# A minibinder for a phage antirepressor domain

The target is a phage antirepressor N-terminal domain-containing protein from *Escherichia coli*.

Target sequence: MNSIAILEAVNTSYVPFNGQQIITAMAAGVAYVAMKPIVENLGMSWSTQQTKLMKQISKFNCVHMNMVAADGKLRKLLCLPLEKLSGWLFSINPEKVRA

Starting minibinder: MSEKEILKELLKDAEEIFDILESLKELDKEDSERIKEMLKRIWDKYLERFESNEDLRPFLIAIIVNLLGVPFNGKDAKIVRKEIRKKFKKAIKK

Co-folded model of the target and the binder:
């Protein structure tokens, strides 16, 4: 059983960009973002980055967010609070940038 | 400042980065780090104003993530710029 917190989304918001959806939601007054679309927009493997994030739950305050998708189906998405996203986003992979 | 005005300001700041990205034939590591620093400054400038507004929140994230995608995964800067302009101008005109 994962020890990650599971939160219920309110105020879910979707904006499609570049063939992916940017998904945000609120829980308990904190704004979160779903990480899969971000990881894939950056050209990274979701399976690899999901595994890394699950080892760093407390560093990034990772949660699973329950959301109702547009098709009415409940989804559980790995999310970070927006205030932690910048730390993840701007510190990743300088050695993997193509020249 | 209205939501439309904030979106216009954010788009204007992003246009400066697009100008740089489109002027470069190839992005080396130094150029990519410069772009990351510019994007971090935009993030810091807008986060507080956008984070609590559900209608604006994904626009900040989308612009930052898509601009990072150019140096990280070789996305075409012109295509990304066109998509961002389209989505922002639609939101601004409402």
């Amino acid at each position: 059983m994962n020890s990650i917190a599971i939160l219920e989304a309110v105020n879910t918001s979707y904006v499609p960009f570049n063939g992916q959806q940017i998904i945000t939601a609120m829980a308990a007054g904190v704004a979160y973002v779903a990480m899969k679309p971000i990881v894939e927009n950056l050209g990274m493997s979701w399976s690899t980055q999901q595994t890394k994030l699950m080892k760093q739950i407390s560093k990034f305050n990772c949660v699973h967010m329950n959301m109702v998708a547009a098709d009415g189906k409940l989804r559980k998405l790995l999310c970070l609070p927006l205030e932690k996203l910048s730390g993840w986003l701007f510190s990743i992979n300088p050695e993997k940038v193509r020249a | 400042m209205s939501e439309k005005e904030i979106l216009k300001e954010l788009l204007k700041d992003a246009e400066e980065i697009f100008d740089i990205l489109e002027s470069l034939k190839e992005l080396d590591k130094e150029d990519s780090e410069r772009i990351k620093e510019m994007l971090k400054r935009i993030w810091d400038k807008y986060l507080e104003r956008f984070e609590s507004n559900e209608d604006l929140r994904p626009f900040l994230i989308a612009i930052i993530v898509n601009l990072l995608g150019v140096p990280f995964n070789g996305k075409d800067a012109k295509i990304v710029r066109k998509e961002i302009r389209k989505k922002f101008k639609k939101a601004i005109k409402k």

All structures here are computed, so every effect on binding is a prediction, not a measurement.

## Helices 2 and 3 and the loop beyond

Trial 1 makes L39D + R57H + I64V + E83D in the binder, and predicted affinity is lower than for the starting design. Originally, binder L39 and I64 pack against target F90, and R57 hydrogen-bonds to target T24. No reliable pose emerges, but a charge beside the aromatic ring is a plausible liability.

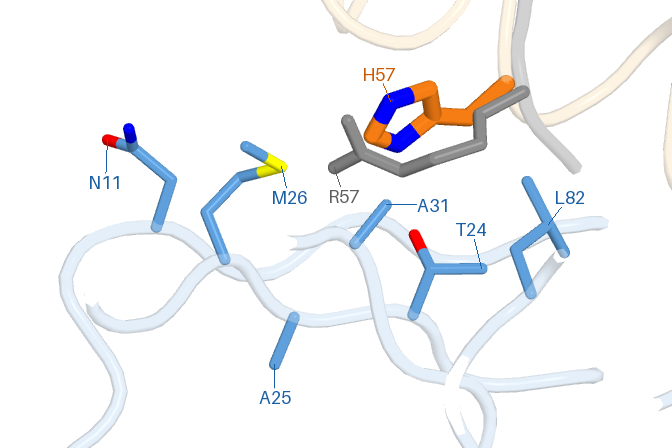
R57H near target T24, M26 and L82, with the old side chain gray, the new one orange and target residues blue. Dashes in these pictures mark polar contacts in a single prediction; only those that persist from model to model count as bonds in the text.

Trial 2, K40I + V65I + K75D + E83L, gives much lower predicted affinity. Binder V65 had rested on target I38 and N41, and K75 had hydrogen-bonded to N41. Aspartate cannot replace lysine as a donor, although the uncertain pose leaves the cause open.

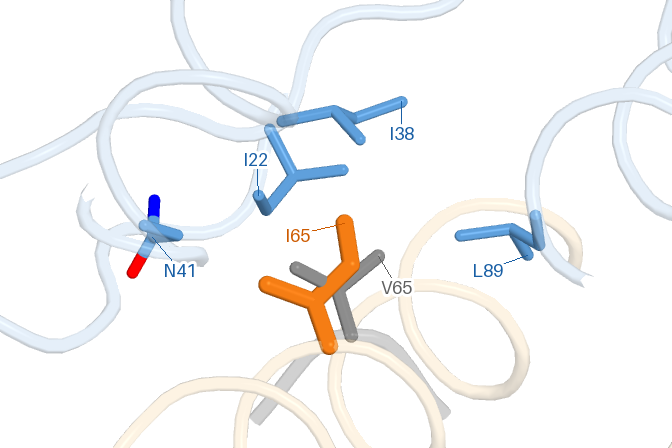
V65I beside target I22, I38, N41 and L89.

With W43H + P58T + P71I in trial 3, predicted affinity is lower. The variant has no dependable placement. Binder W43 had covered target L82, L85, S86 and F90, a largely nonpolar patch that the smaller, more polar histidine may suit poorly.

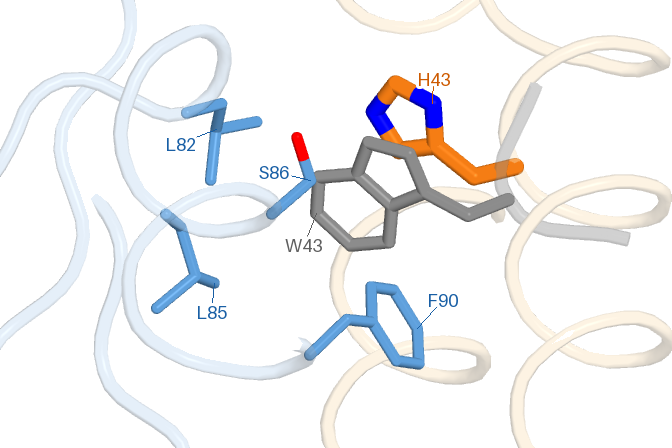
W43H overlaid on the earlier pose, with target L82, L85, S86 and F90.

Trial 4 combines L27E + W43L + R57N + K75H and lowers predicted affinity sharply. The binder's tryptophan shrinks, as do the long side chains that hydrogen-bonded to target T24 and N41. Lost reach could matter, but the model cannot settle on a pose.

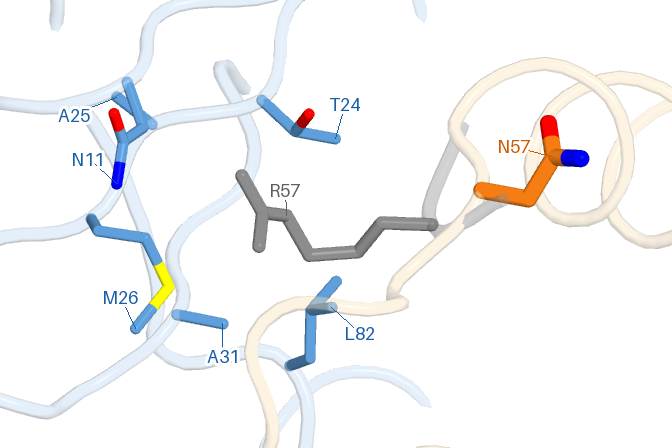
R57N near target T24, M26, A31 and L82.

## The start of helix 3 and the F90 patch

For I6L + E54L + A62G, trial 5, predicted affinity is higher, and this variant becomes the working design. Binder L54 packs on target N11 and S13, where glutamate had made hydrogen bonds. G62 only grazes target F17 and I22, and L6 makes no lasting contact. Binder L68 also gains target L42. Nonpolar packing may outweigh the lost bonds, but no mutation can be credited alone.

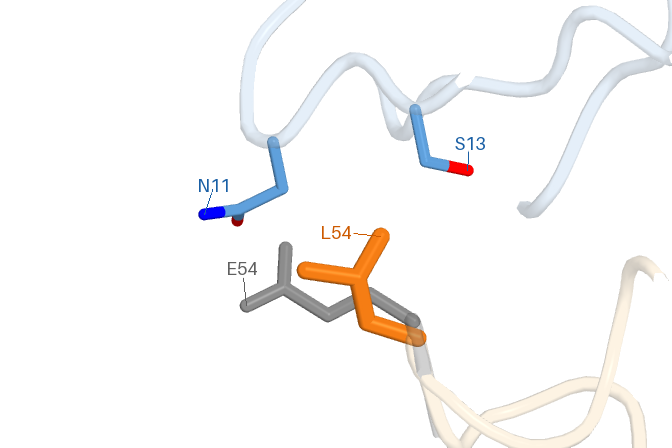
E54L beside target N11 and S13.

Trial 6 brings L39I + K40E + F72M, and predicted affinity comes out lower. Binder positions 39 and 40 still touch target F90. M72 keeps target L42 and I92 but loses N93 and P94, suggesting that a flat ring covers this surface better than a flexible chain.

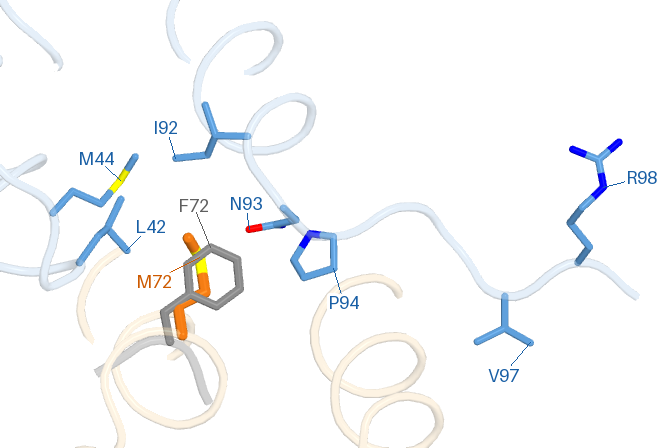
F72M near target L42, I92, N93 and P94.

## Around target F17

Predicted affinity is essentially unchanged by I63L + N66M + K87P in trial 7, so the working design stays. Binder M66 trades a hydrogen bond to target N18 for packing on F17 and N18. P87 loses the bond to the target's P16 backbone but packs on V15 and F17, while L63 remains marginal. Packing may be compensating for the polar contacts.

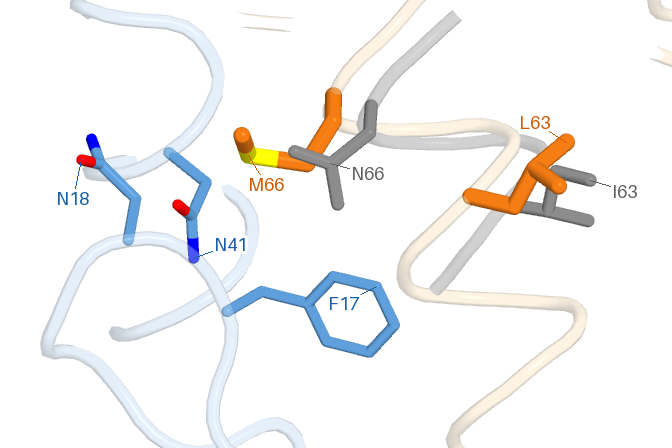
N66M and I63L near target F17, N18 and N41.

In trial 8, L27I + G62D + I63T + P71L leads to lower predicted affinity. Binder D62 meets target V15, placing a carboxylate against a nonpolar side chain, which is probably costly. Target F17 loses its contacts with binder positions 59, 63 and 84. Positions 27 and 71 stay clear of the target.

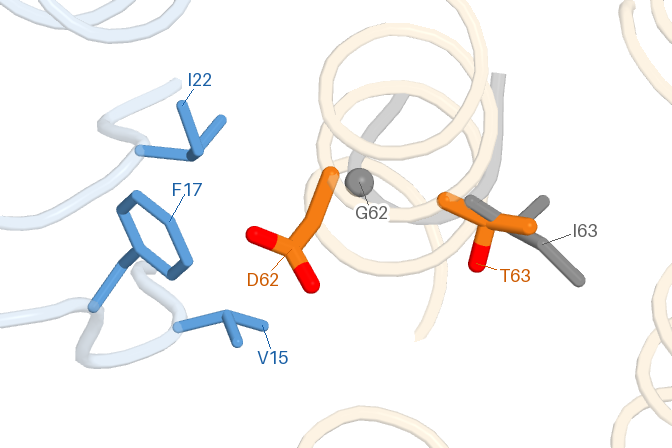
G62D and I63T near target V15, F17 and I22.

## Along helix 3 and the target's I92 loop

Trial 9 introduces K36H + L68P + N73Q + K87A, and predicted affinity is far lower. Binder L68 had packed on target L42 and L89, while the other replaced residues bonded to target backbone. No trustworthy pose remains. Proline, lacking an amide hydrogen, may disrupt helix 3.

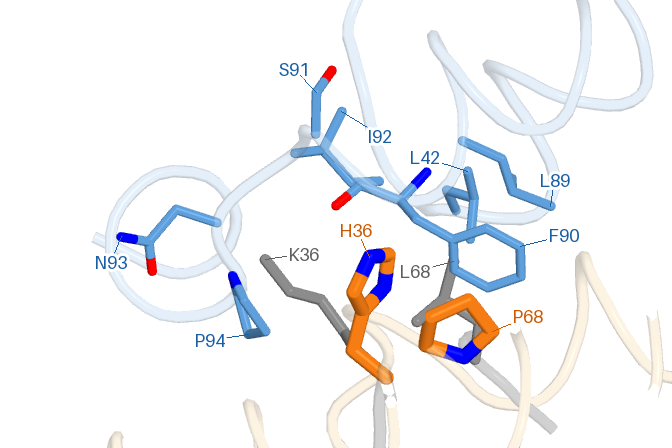
K36H and L68P overlaid on the earlier pose, with target L42, L89, F90 and I92.

Lower predicted affinity follows L39E + R57W + N66T + I84M in trial 10. Binder W57 keeps target L82 but gives up M26 and the hydrogen bond to T24, and E39 sets a charge against target F90. Either could hurt. Binder T66 and M84 preserve the old contacts with target N18 and F17, respectively.

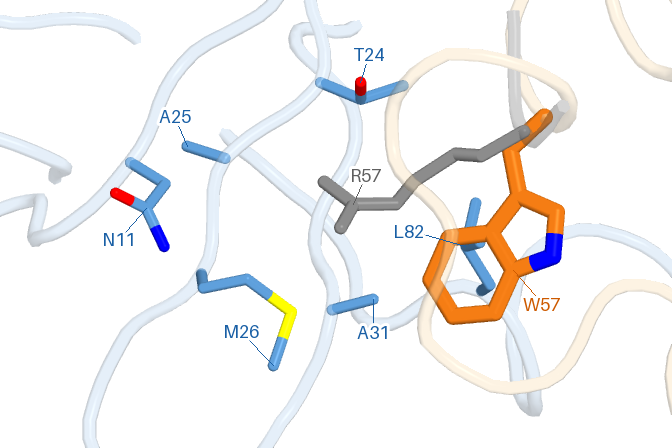
R57W near target T24, M26 and L82.

Trial 11, K36E + I64F + N66I + F72L, leaves predicted affinity much lower. The binder loses the side chains that bonded to the target's I92 backbone and N18, along with the ring beside I92. It also adds bulk next to target F90. With the pose unresolved, these effects cannot be separated.

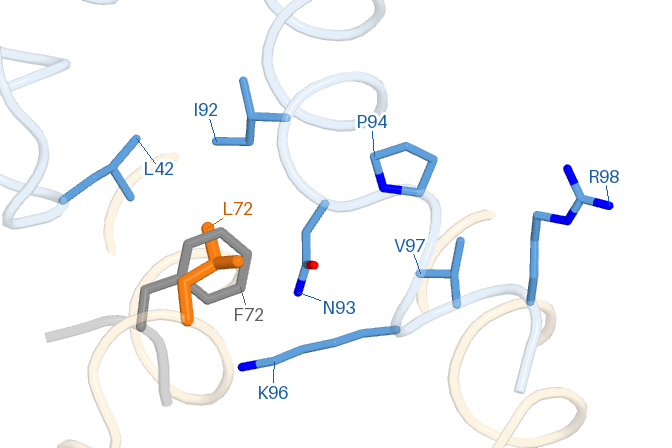
F72L near target L42, I92, N93 and P94.

S32Y + E51I + I61D + K87Y, in trial 12, also sends predicted affinity far lower. Binder I61 had nestled against target I22, V33 and L82. Burying aspartate among these hydrocarbons would strip its water without supplying a partner, a likely explanation, though there is no credible pose to confirm it.

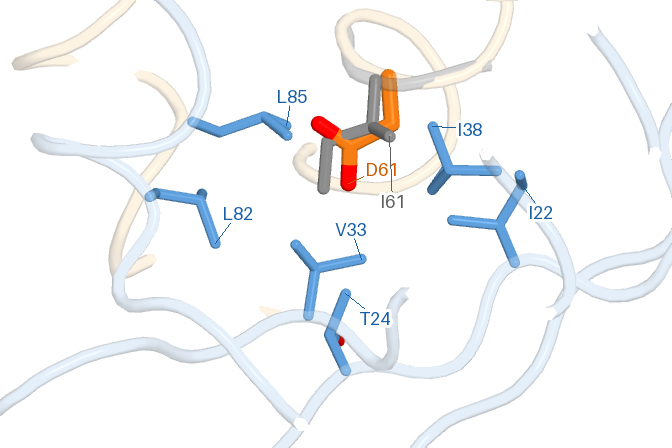
I61D overlaid on the earlier pose, with target I22, V33, L82 and L85.

Trial 13 makes L39V + L54F + P71D, and predicted affinity is considerably lower. Binder L39 had touched target F90, and L54 had lain on target N11 and S13. Shortening one and enlarging the other might spoil the fit, but the variant's placement is too uncertain to tell.

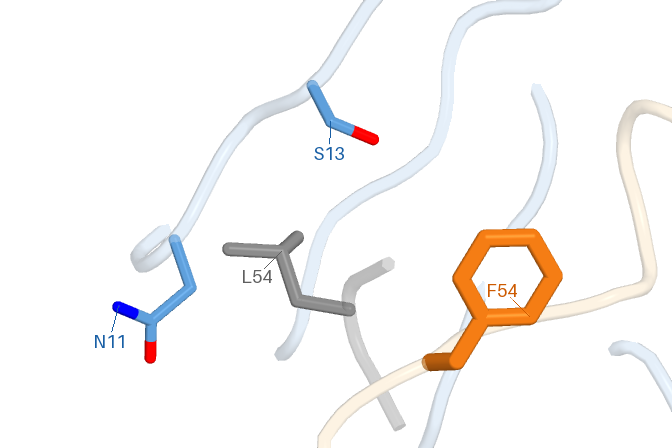
L54F overlaid on the earlier pose, with target N11 and S13.

With S32L + K36L + I64M + F72W in trial 14, predicted affinity is again much lower. Binder L36 packs on target F90 instead of bonding to the I92 backbone. W72 reaches target V97 but leaves N93 and P94, while L32 and M64 keep their partners. Hydrogen bonds appear elsewhere, so contacts explain the large decline poorly.

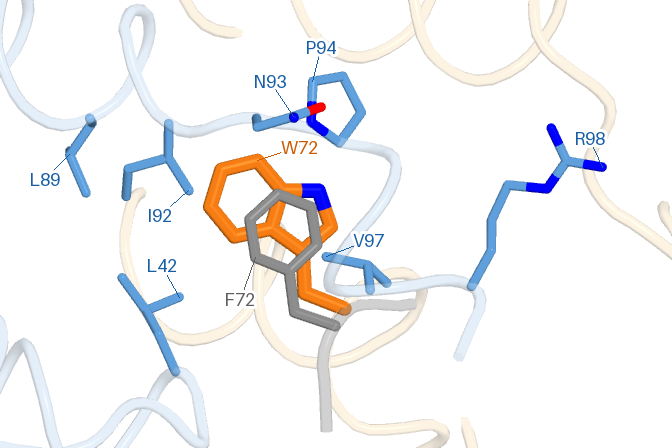
F72W near target L42, I92, P94 and V97.

## The target's strands and neighboring helices

Trial 15 combines E16R + D55Q + P58T + N73K, giving higher predicted affinity and a new working design. Binder T58 keeps proline's packing on target V15 and I22 and adds a hydrogen bond to T24. K73 exchanges a bond to the target's N41 backbone for packing on L42 and G43. Q55 brushes target S13 to V15, and R16 stays away. Binder L54 now extends onto target T24 and M26.

Threonine seems well suited, offering both a methyl group and a hydroxyl. Yet P58T was also part of the decline in trial 3, so its value cannot be separated from its companions.

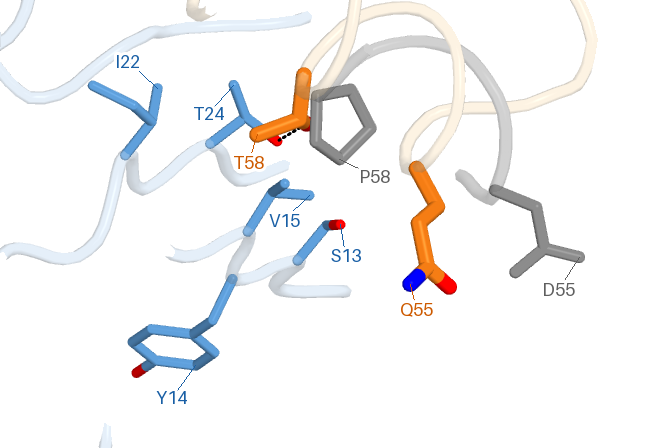
P58T and D55Q near target S13, Y14, V15, I22 and T24.

In trial 16, W43F + L54F + Q55M + K75E makes predicted affinity far lower. Binder F43 keeps tryptophan's partners, M55 remains peripheral, and F54 even adds target N11 and A31. E75, however, loses the hydrogen bond to the target's N41 backbone. That loss may contribute, since every variant replacing binder K75 so far fares much worse.

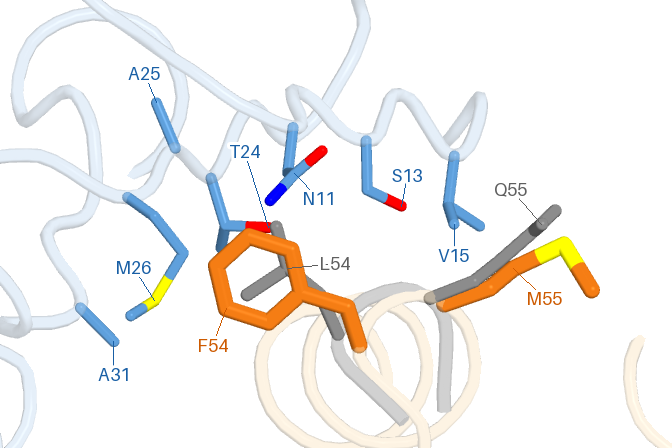
L54F and Q55M near target N11, S13, V15, T24 and M26.

Trial 17 is L54V + Q55R + F59L + I63L, with markedly lower predicted affinity. Binder V54 holds target T24 and M26 but no longer reaches S13 or A25. L63 loosens from target F17, L59 adds target V15, and R55 makes only glancing contact. I63L was tolerated in trial 7, which points tentatively to the other mutations.

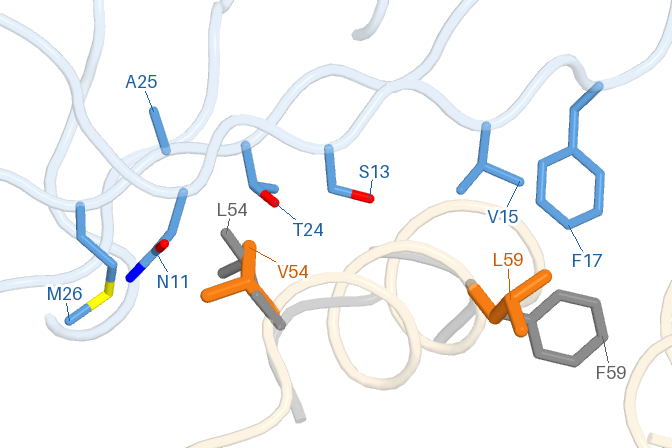
L54V and F59L near target S13, V15, F17, T24 and M26.

Predicted affinity is much lower for L39I + F59Y + V65A + E83K in trial 18. Binder V65 had packed among target I38, N41, L42 and L89, whereas alanine just skims L42, probably leaving a cavity. I39 and Y59 retain their partners, but K83 has none, and binder K87 lets go of target P16 and F17.

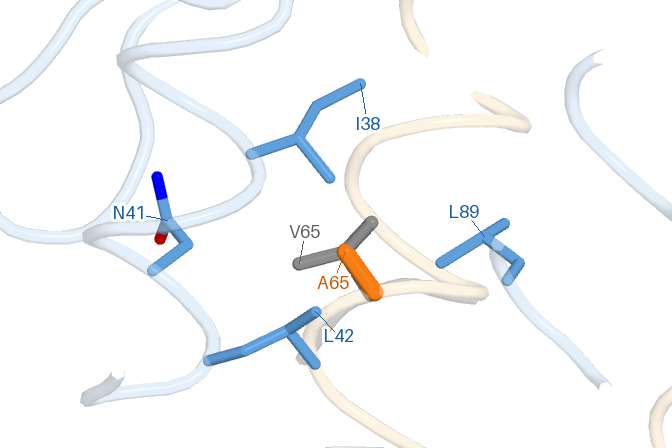
V65A beside target I38, N41, L42 and L89.

Trial 19, W43H + I63Q + K87R, results in far lower predicted affinity. Binder H43 keeps target S86 and F90 but loses L85. Q63 leaves target F17, and R87 neither packs firmly there nor bonds to the target's P16 backbone. Thinner coverage of both aromatic patches is a plausible cause.

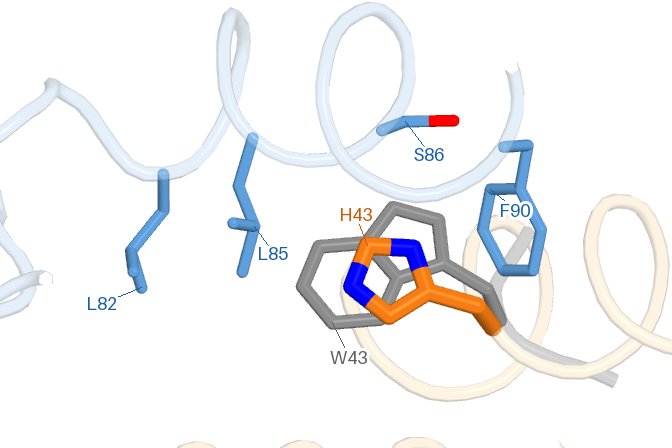
W43H beside target L82, L85, S86 and F90.

## The whole interface

The best design comes from trial 15 and carries I6L + E16R + E54L + D55Q + P58T + A62G + N73K. Its modeled interface is confident, and its predicted affinity is far higher than at the start.

Final sequence: MSEKELLKELLKDAERIFDILESLKELDKEDSERIKEMLKRIWDKYLERFESNLQLRTFLIGIIVNLLGVPFKGKDAKIVRKEIRKKFKKAIKK

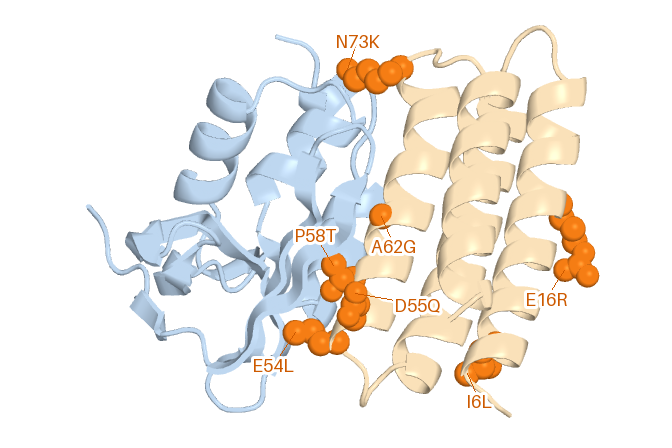
The final complex, with the target pale blue, the binder pale orange and side chains that differ from the start as orange spheres.

Because mutations always came in groups, preferences at single positions are inferences. The predictions favor a nonpolar core on binder helix 3: I61 against target I22, V33, L82 and L85, and V65 among target I38, L42 and L89. Binder L39, W43, I64 and L68 surround target F90, with tryptophan preferred at 43. Binder F72 covers target I92, while F59 and I63 meet target F17.

On the target's strands, the favored design has a medium-sized leucine at binder position 54, a threonine at 58 that can bond to target T24, and arginine retained at 57. At the rim, binder K36, K75 and K87 donate hydrogen bonds to target backbone, although the last appears replaceable by packing.

The predictions argue against acidic residues at binder positions 39, 61, 62 and 75, smaller side chains at 43 and 65, valine or phenylalanine at 54, and proline at 68.